# Fitting a nanobody to the helices of ComFB

The helical face of competence protein ComFB from Ferrimonas mixes charged side chains with exposed hydrocarbon. A binder must cover the nonpolar groups while compensating any charges it strips of water. Here that binder is a 122-residue nanobody.

Target sequence: MIADIRNYYEILLDQEVQDRQLHQAYSKEQLADLYCLTLNQLPCRYFRHQVDLSAYASTDELIAMQKNVEQAIERAQGYIEKHPRTD

Starting nanobody: QVQLVESGGGLVQPGGSLRLSCAASGRSVSSFSSFKMAWFRQAPGQGLEAVATISGINGGTYYADSVKGRFTISRDNSKNTLYLQMNSLRAEDTAVYYCAAKELVKSTFDYWGQGTLVTVSS

Structure prediction before any mutation:
Amino acid sequence: MIADIRNYYEILLDQEVQDRQLHQAYSKEQLADLYCLTLNQLPCRYFRHQVDLSAYASTDELIAMQKNVEQAIERAQGYIEKHPRTD
Amino acid sequence: QVQLVESGGGLVQPGGSLRLSCAASGRSVSSFSSFKMAWFRQAPGQGLEAVATISGINGGTYYADSVKGRFTISRDNSKNTLYLQMNSLRAEDTAVYYCAAKELVKSTFDYWGQGTLVTVSS
């Protein structure tokens, strides 16, 4: 059986959305836009589902990954707020 | 590996203020500055609510709507201490408040304090 593969940046983005409580700030449509805008700024970092990245990634890599996610989500938030839906 | 101990809870009148502290210690405490830290609360008979979060990377802060404008989360990395300043307290703020920490890139808050009780009574 092949193990599931996930992009770790999607996991980090889910965590940021939860920790920033963005479900309170954005509609379902805006959250979908946020995910696309954020992930398209980030590299892929594929891992098997059972692997703990912190166990074998360097501290410098972990800091860079977290910084990349935070910068990317903040840029995406800025875009969404600058271009509000007016339908 | 990291122990969190809250303090500063107590009884306060509506409209009053309290400042909660959370001291971190232990073998991994040297990484405190990179941890995402948060305050959670649990009122009697209620589920756990995330109150405020602070990033270890950029120091950004995020709040539940119920506390925005009244509560302020902050940290002092030189003292390995997290704070929650609570102003304009209301009866609905009565809860046990928990300090929590998430290691860099981890998916869950794995370190929790024992909690400190805040009672707001008229």

All structures and binding effects are computed, not measured, and may be mistaken. Numbering is sequential along each chain rather than by an antibody scheme. Each candidate mutates the template, meaning the best binder so far.

## 1. S34->T/F35->M/K106->I

Binder S34 and F35 in CDR1 make no steady contact, while K106 in CDR3 forms a salt bridge with target D52 and a hydrogen bond with target S54. Predicted binding for this variant shows a loss relative to the template. No reliable pose emerges. Losing the charge pair may matter, but the three mutations cannot be separated.

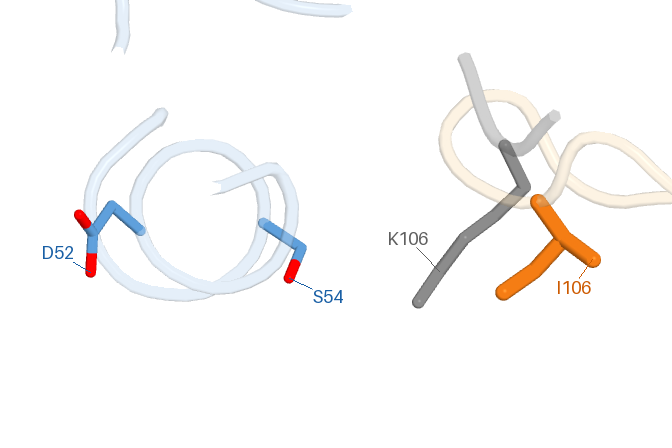
K106->I near target D52 and S54, with the old side chain gray, the new one orange and target residues blue. Here and below, any dashes link polar atoms that lie close in one sampled model; the discussion ignores those that don't recur across predictions.

## 2. Y62->E/V105->Y/K106->T

Binder Y62 in CDR2 lies against target R20 and hydrogen-bonds to it. Binder V105 touches target Y8, L12 and L62, and K106 pairs with target D52. This candidate is predicted to underperform the template by a wide margin. Its placement is uncertain, so the cause stays open.

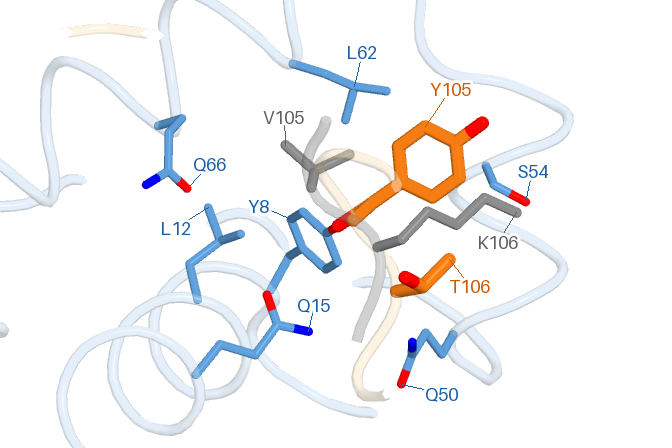
V105->Y/K106->T near target Y8, L12, S54 and L62.

## 3. N58->F

Binder N58 in CDR2 hydrogen-bonds to target E70 and E74. Carrying N58->F, the binder forms a weaker modelled interaction than the template does. There is no dependable pose, but a phenyl ring cannot replace those bonds and probably makes a poor neighbor for carboxylates.

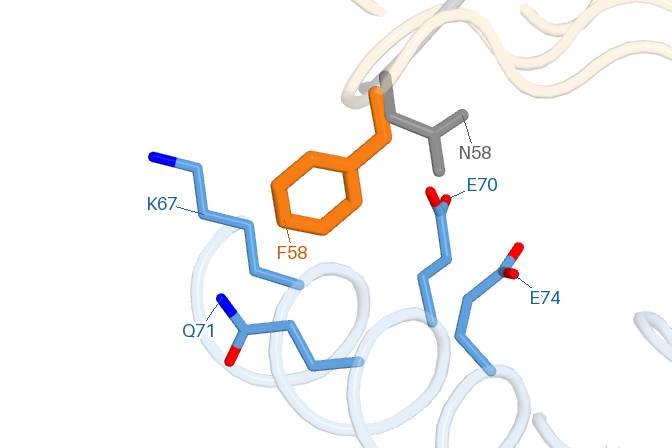
N58->F near target K67, E70, Q71 and E74.

## 4. N58->R/Y62->Q/K106->Y

All three binder residues have polar partners: N58 has target E70 and E74, Y62 has target R20, and K106 has target D52 and S54. The combination greatly impairs predicted binding. Arginine might seem suited to glutamates, but without a trustworthy pose or a single mutant its effect is unknown.

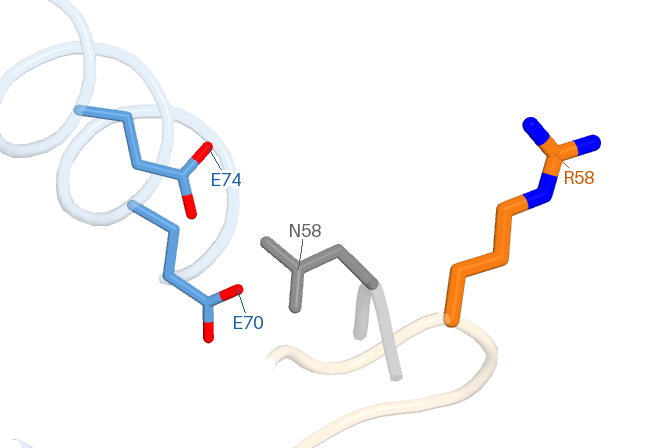
N58->R laid onto the template's pose, beside target E70 and E74.

## 5. V105->G

Binder V105 in CDR3 rests against target L12 and L62, and its backbone hydrogen-bonds to target Y8. The mutant is expected to bind more avidly than the template, and replaces it. Glycine keeps the backbone bond and gives up the packing, so contacts do not explain the gain. Perhaps the loop settles with less strain.

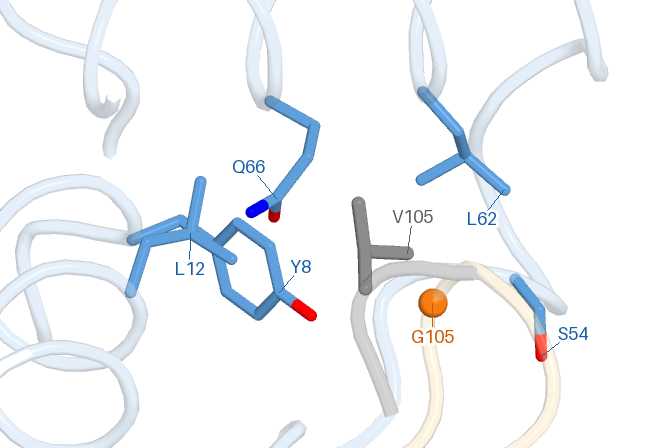
V105->G near target Y8, L12 and L62.

## 6. I57->L

In the new template, I57 of CDR2 lies across target I63, Q66 and K67. With leucine in place, the target is predicted to be engaged less well. L57 keeps target I63 and Q66 but misses K67. These side chains are isomers, which suggests that the position of the branch matters.

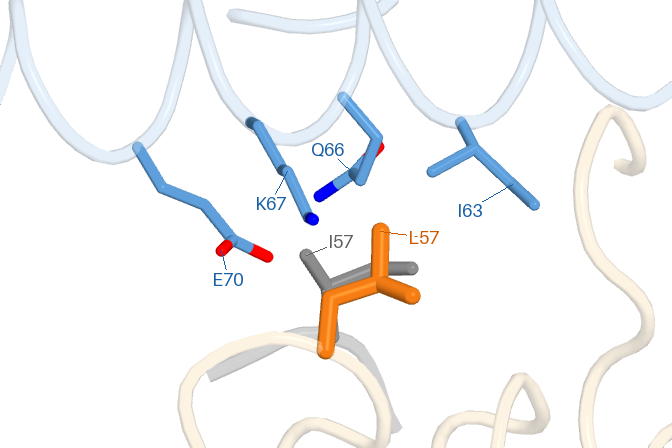
I57->L beside target I63, Q66 and K67.

## 7. I57->V

This mutation trims a carbon from binder I57, which touches target I63, Q66 and K67. The computed result is near parity with the template, and isoleucine stays. Valine retains target Q66 and K67 while losing I63. Like isoleucine, it branches at the beta carbon, which may preserve the useful packing.

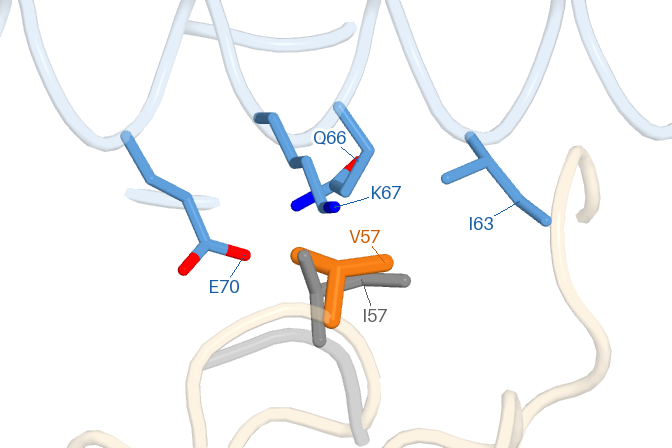
I57->V beside target I63, Q66 and K67.

## 8. N58->T

Binder N58 still hydrogen-bonds to target E70 and E74. The threonine candidate outperforms the template in predicted binding and is carried forward. T58 loses the bond to target E74, but both bonds to and presses against target E70. A compact side chain offering a hydroxyl and a methyl plausibly suits both parts of glutamate, its charged tip and hydrocarbon stem.

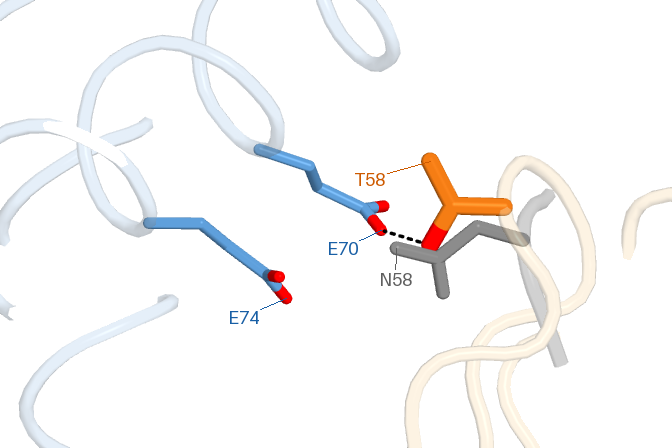
N58->T beside target E70 and E74.

## 9. I57->Y

An aromatic ring replaces binder I57 over target I63, Q66 and K67. The modelled interaction is weaker than the template's. Y57 touches only target I63, and the pose shifts. Some contacts form elsewhere, but binder Y62 loses its hydrogen bonds to target R20 and E74, and binder D65 approaches the like-charged target E81. The ring seems too bulky for this spot.

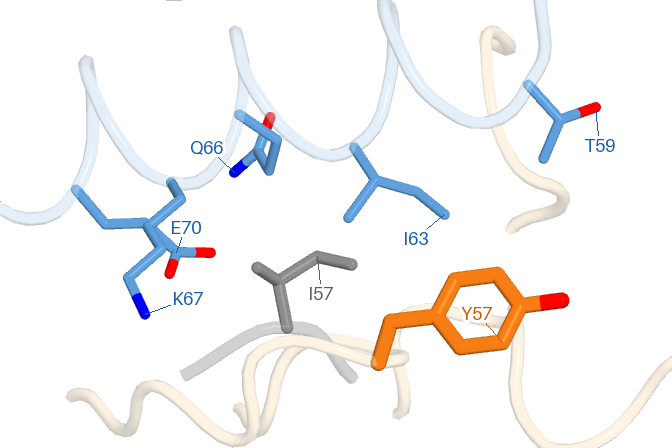
I57->Y near target T59, I63, Q66 and K67.

## 10. S55->Y/G105->N/K106->D

Binder S55 in CDR2 hydrogen-bonds to target E70, G105 now only grazes the surface, and K106 pairs with target D52. Together these mutations severely impair predicted binding. No convincing pose is found. Crowding by tyrosine and repulsion between the aspartates are both possible, though neither is isolated.

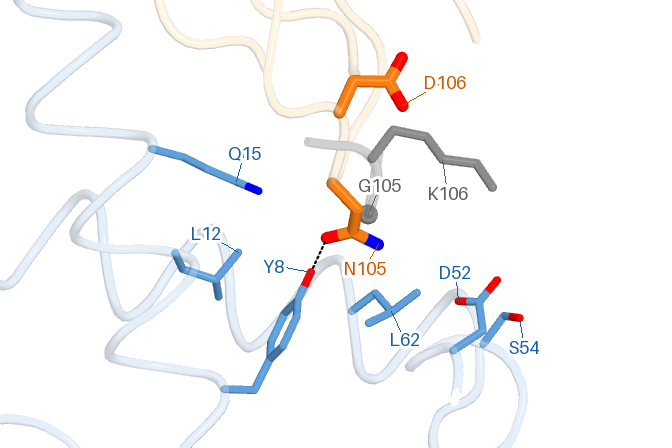
G105->N/K106->D near target Y8, D52, S54 and L62.

## 11. K36->Q/S55->R/S107->I

Binder K36 in CDR1 forms salt bridges with target E16 and D19, S55 bonds to target E70, and S107 in CDR3 brushes target Q15. The mutant is expected to bind far less avidly than the template. R55 takes over the acids that Q36 releases, and I107 meets target I11. However, the bond from position 55 to target E70 disappears, as does binder K102's salt bridge with target D19. Relocating the positive charge may disrupt the wider network.

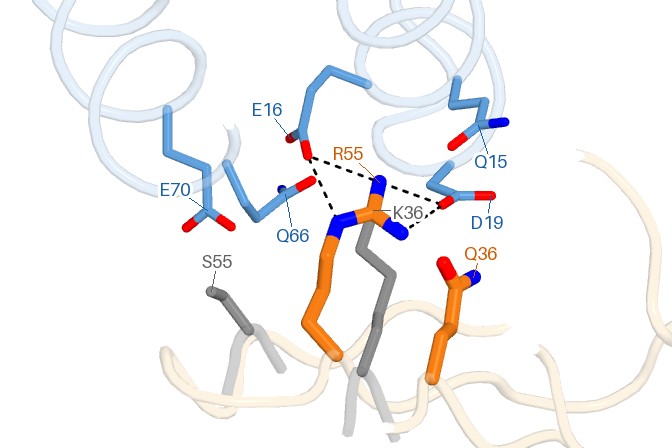
K36->Q/S55->R near target E16, D19 and E70.

## 12. I57->V

Binder I57, still on target I63, Q66 and K67, is now shortened with T58 beside it. The target is predicted to be engaged about as well as by the template, which is retained. Valine keeps all those partners, so the extra carbon appears dispensable.

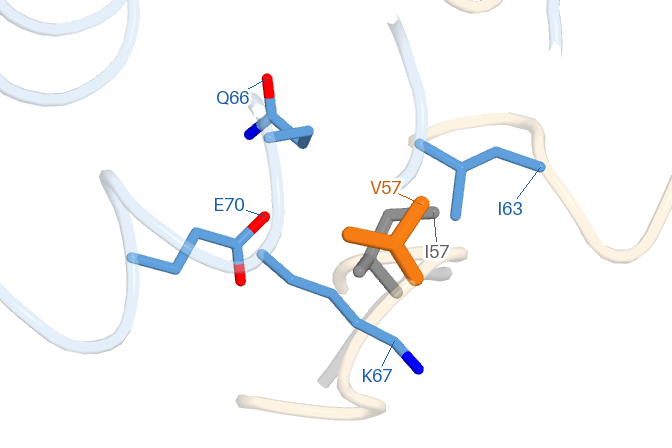
I57->V near target I63, Q66, K67 and E70.

## 13. K36->R/I57->W/S107->H

Binder K36 pairs with target E16 and D19, I57 covers target I63, Q66 and K67, and S107 skims target Q15. Computed binding shows a large loss relative to the template. The pose is unresolved. A penalty for tryptophan's bulk would agree with the tyrosine result, but the other mutations may contribute.

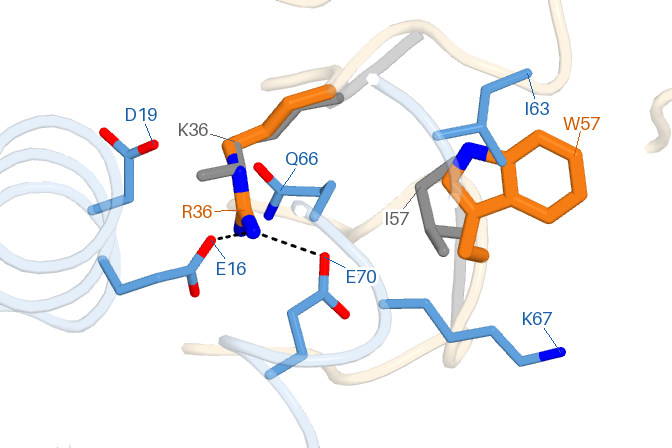
K36->R/I57->W near target E16, D19, I63 and K67.

## 14. L104->I

Binder L104 in CDR3 nestles against target L62, I63 and Q66. The isoleucine candidate roughly matches the template in predicted binding, and leucine stays. The partners are unchanged, suggesting that this patch accepts either branching pattern.

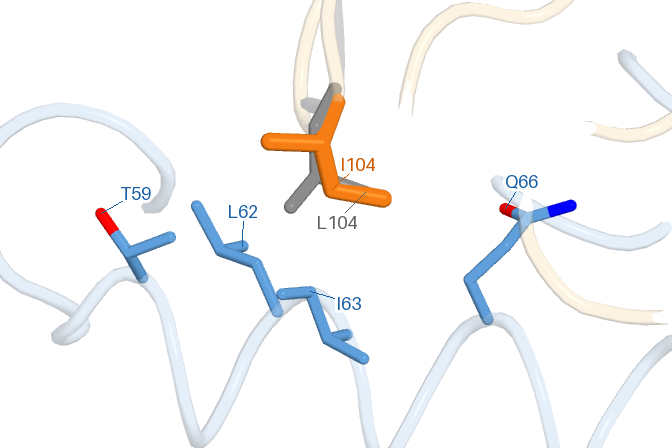
L104->I beside target L62, I63 and Q66.

## 15. I57->V/G60->S/L104->I

Binder I57 and L104 together cover target L62, I63, Q66 and K67, while G60 in CDR2 has no steady partner. Carrying all three mutations, the binder forms a stronger modelled interaction and becomes the template. V57 and I104 cover the same stretch, S60 hydrogen-bonds to target E74, and binder S34 gains contact with target I63. The two aliphatic swaps are each neutral alone, which points toward serine, although a joint effect remains possible.

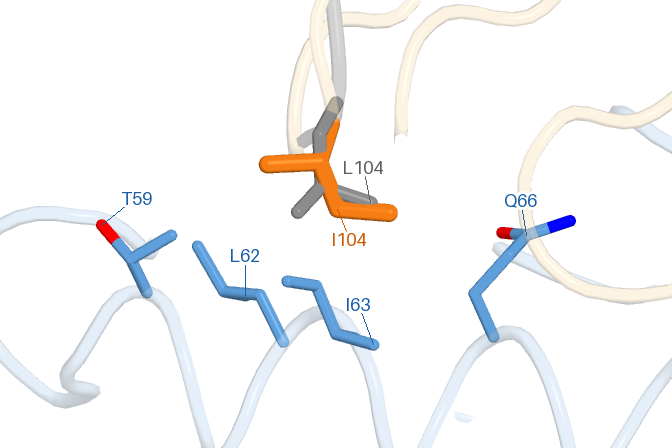
L104->I near target T59, L62, I63 and Q66.

## 16. I104->H

Binder I104 sits on target L62, I63 and Q66. Histidine here sharply impairs predicted binding and is not kept. H104 touches target T59, L62 and I63 but leaves Q66, while binder S107 meets target Q15. A flat, polar ring probably fits this largely nonpolar patch less well than leucine or isoleucine.

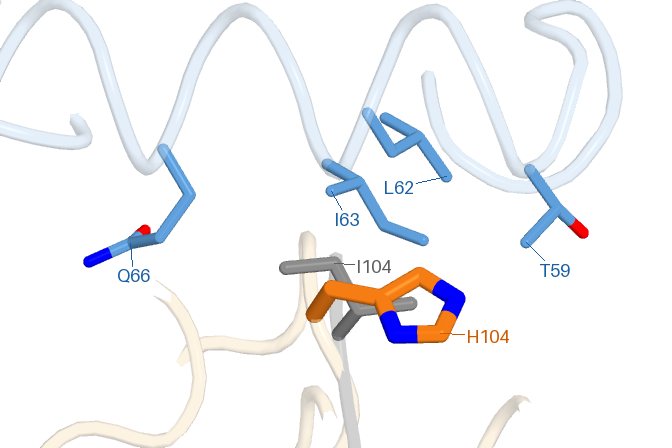
I104->H near target T59, L62, I63 and Q66.

## What ComFB wants from a binder

The best design is candidate 15, carrying I57->V/N58->T/G60->S/L104->I/V105->G. It is predicted to bind far better than the starting nanobody, with a confidently modelled interface.

Final sequence: QVQLVESGGGLVQPGGSLRLSCAASGRSVSSFSSFKMAWFRQAPGQGLEAVATISGVTGSTYYADSVKGRFTISRDNSKNTLYLQMNSLRAEDTAVYYCAAKEIGKSTFDYWGQGTLVTVSS

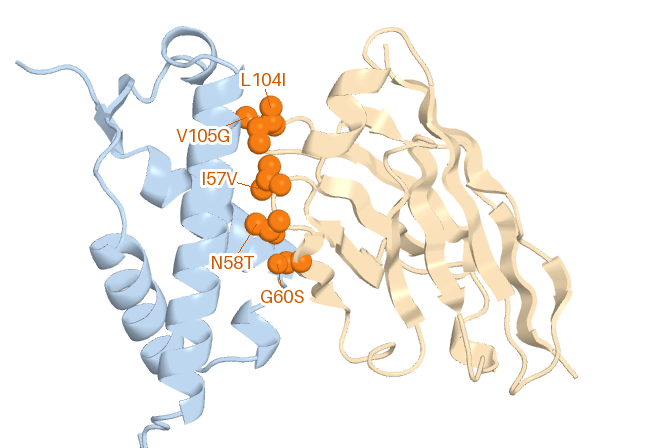
The final complex, with the target pale blue, the binder pale orange and side chains that differ from the start as orange spheres.

The predictions favor compact aliphatic residues against target L62, I63, Q66 and K67: valine or isoleucine at binder position 57, and leucine or isoleucine at 104. At neighboring 105 they prefer glycine to valine. For target E70 and E74 they favor small hydroxyl-bearing residues, supplied by binder S55, T58 and S60.

The favored design also keeps binder K36 on target E16 and D19, K102 on target D19, and Y62 on target R20 and E74, although no single mutation tests these roles. Binder K106 has no steady contact in the final model, yet every combination replacing it fares worse.

The clearest features to avoid, by these predictions, are rings at binder positions 57, 58 and 104, and leucine at 57.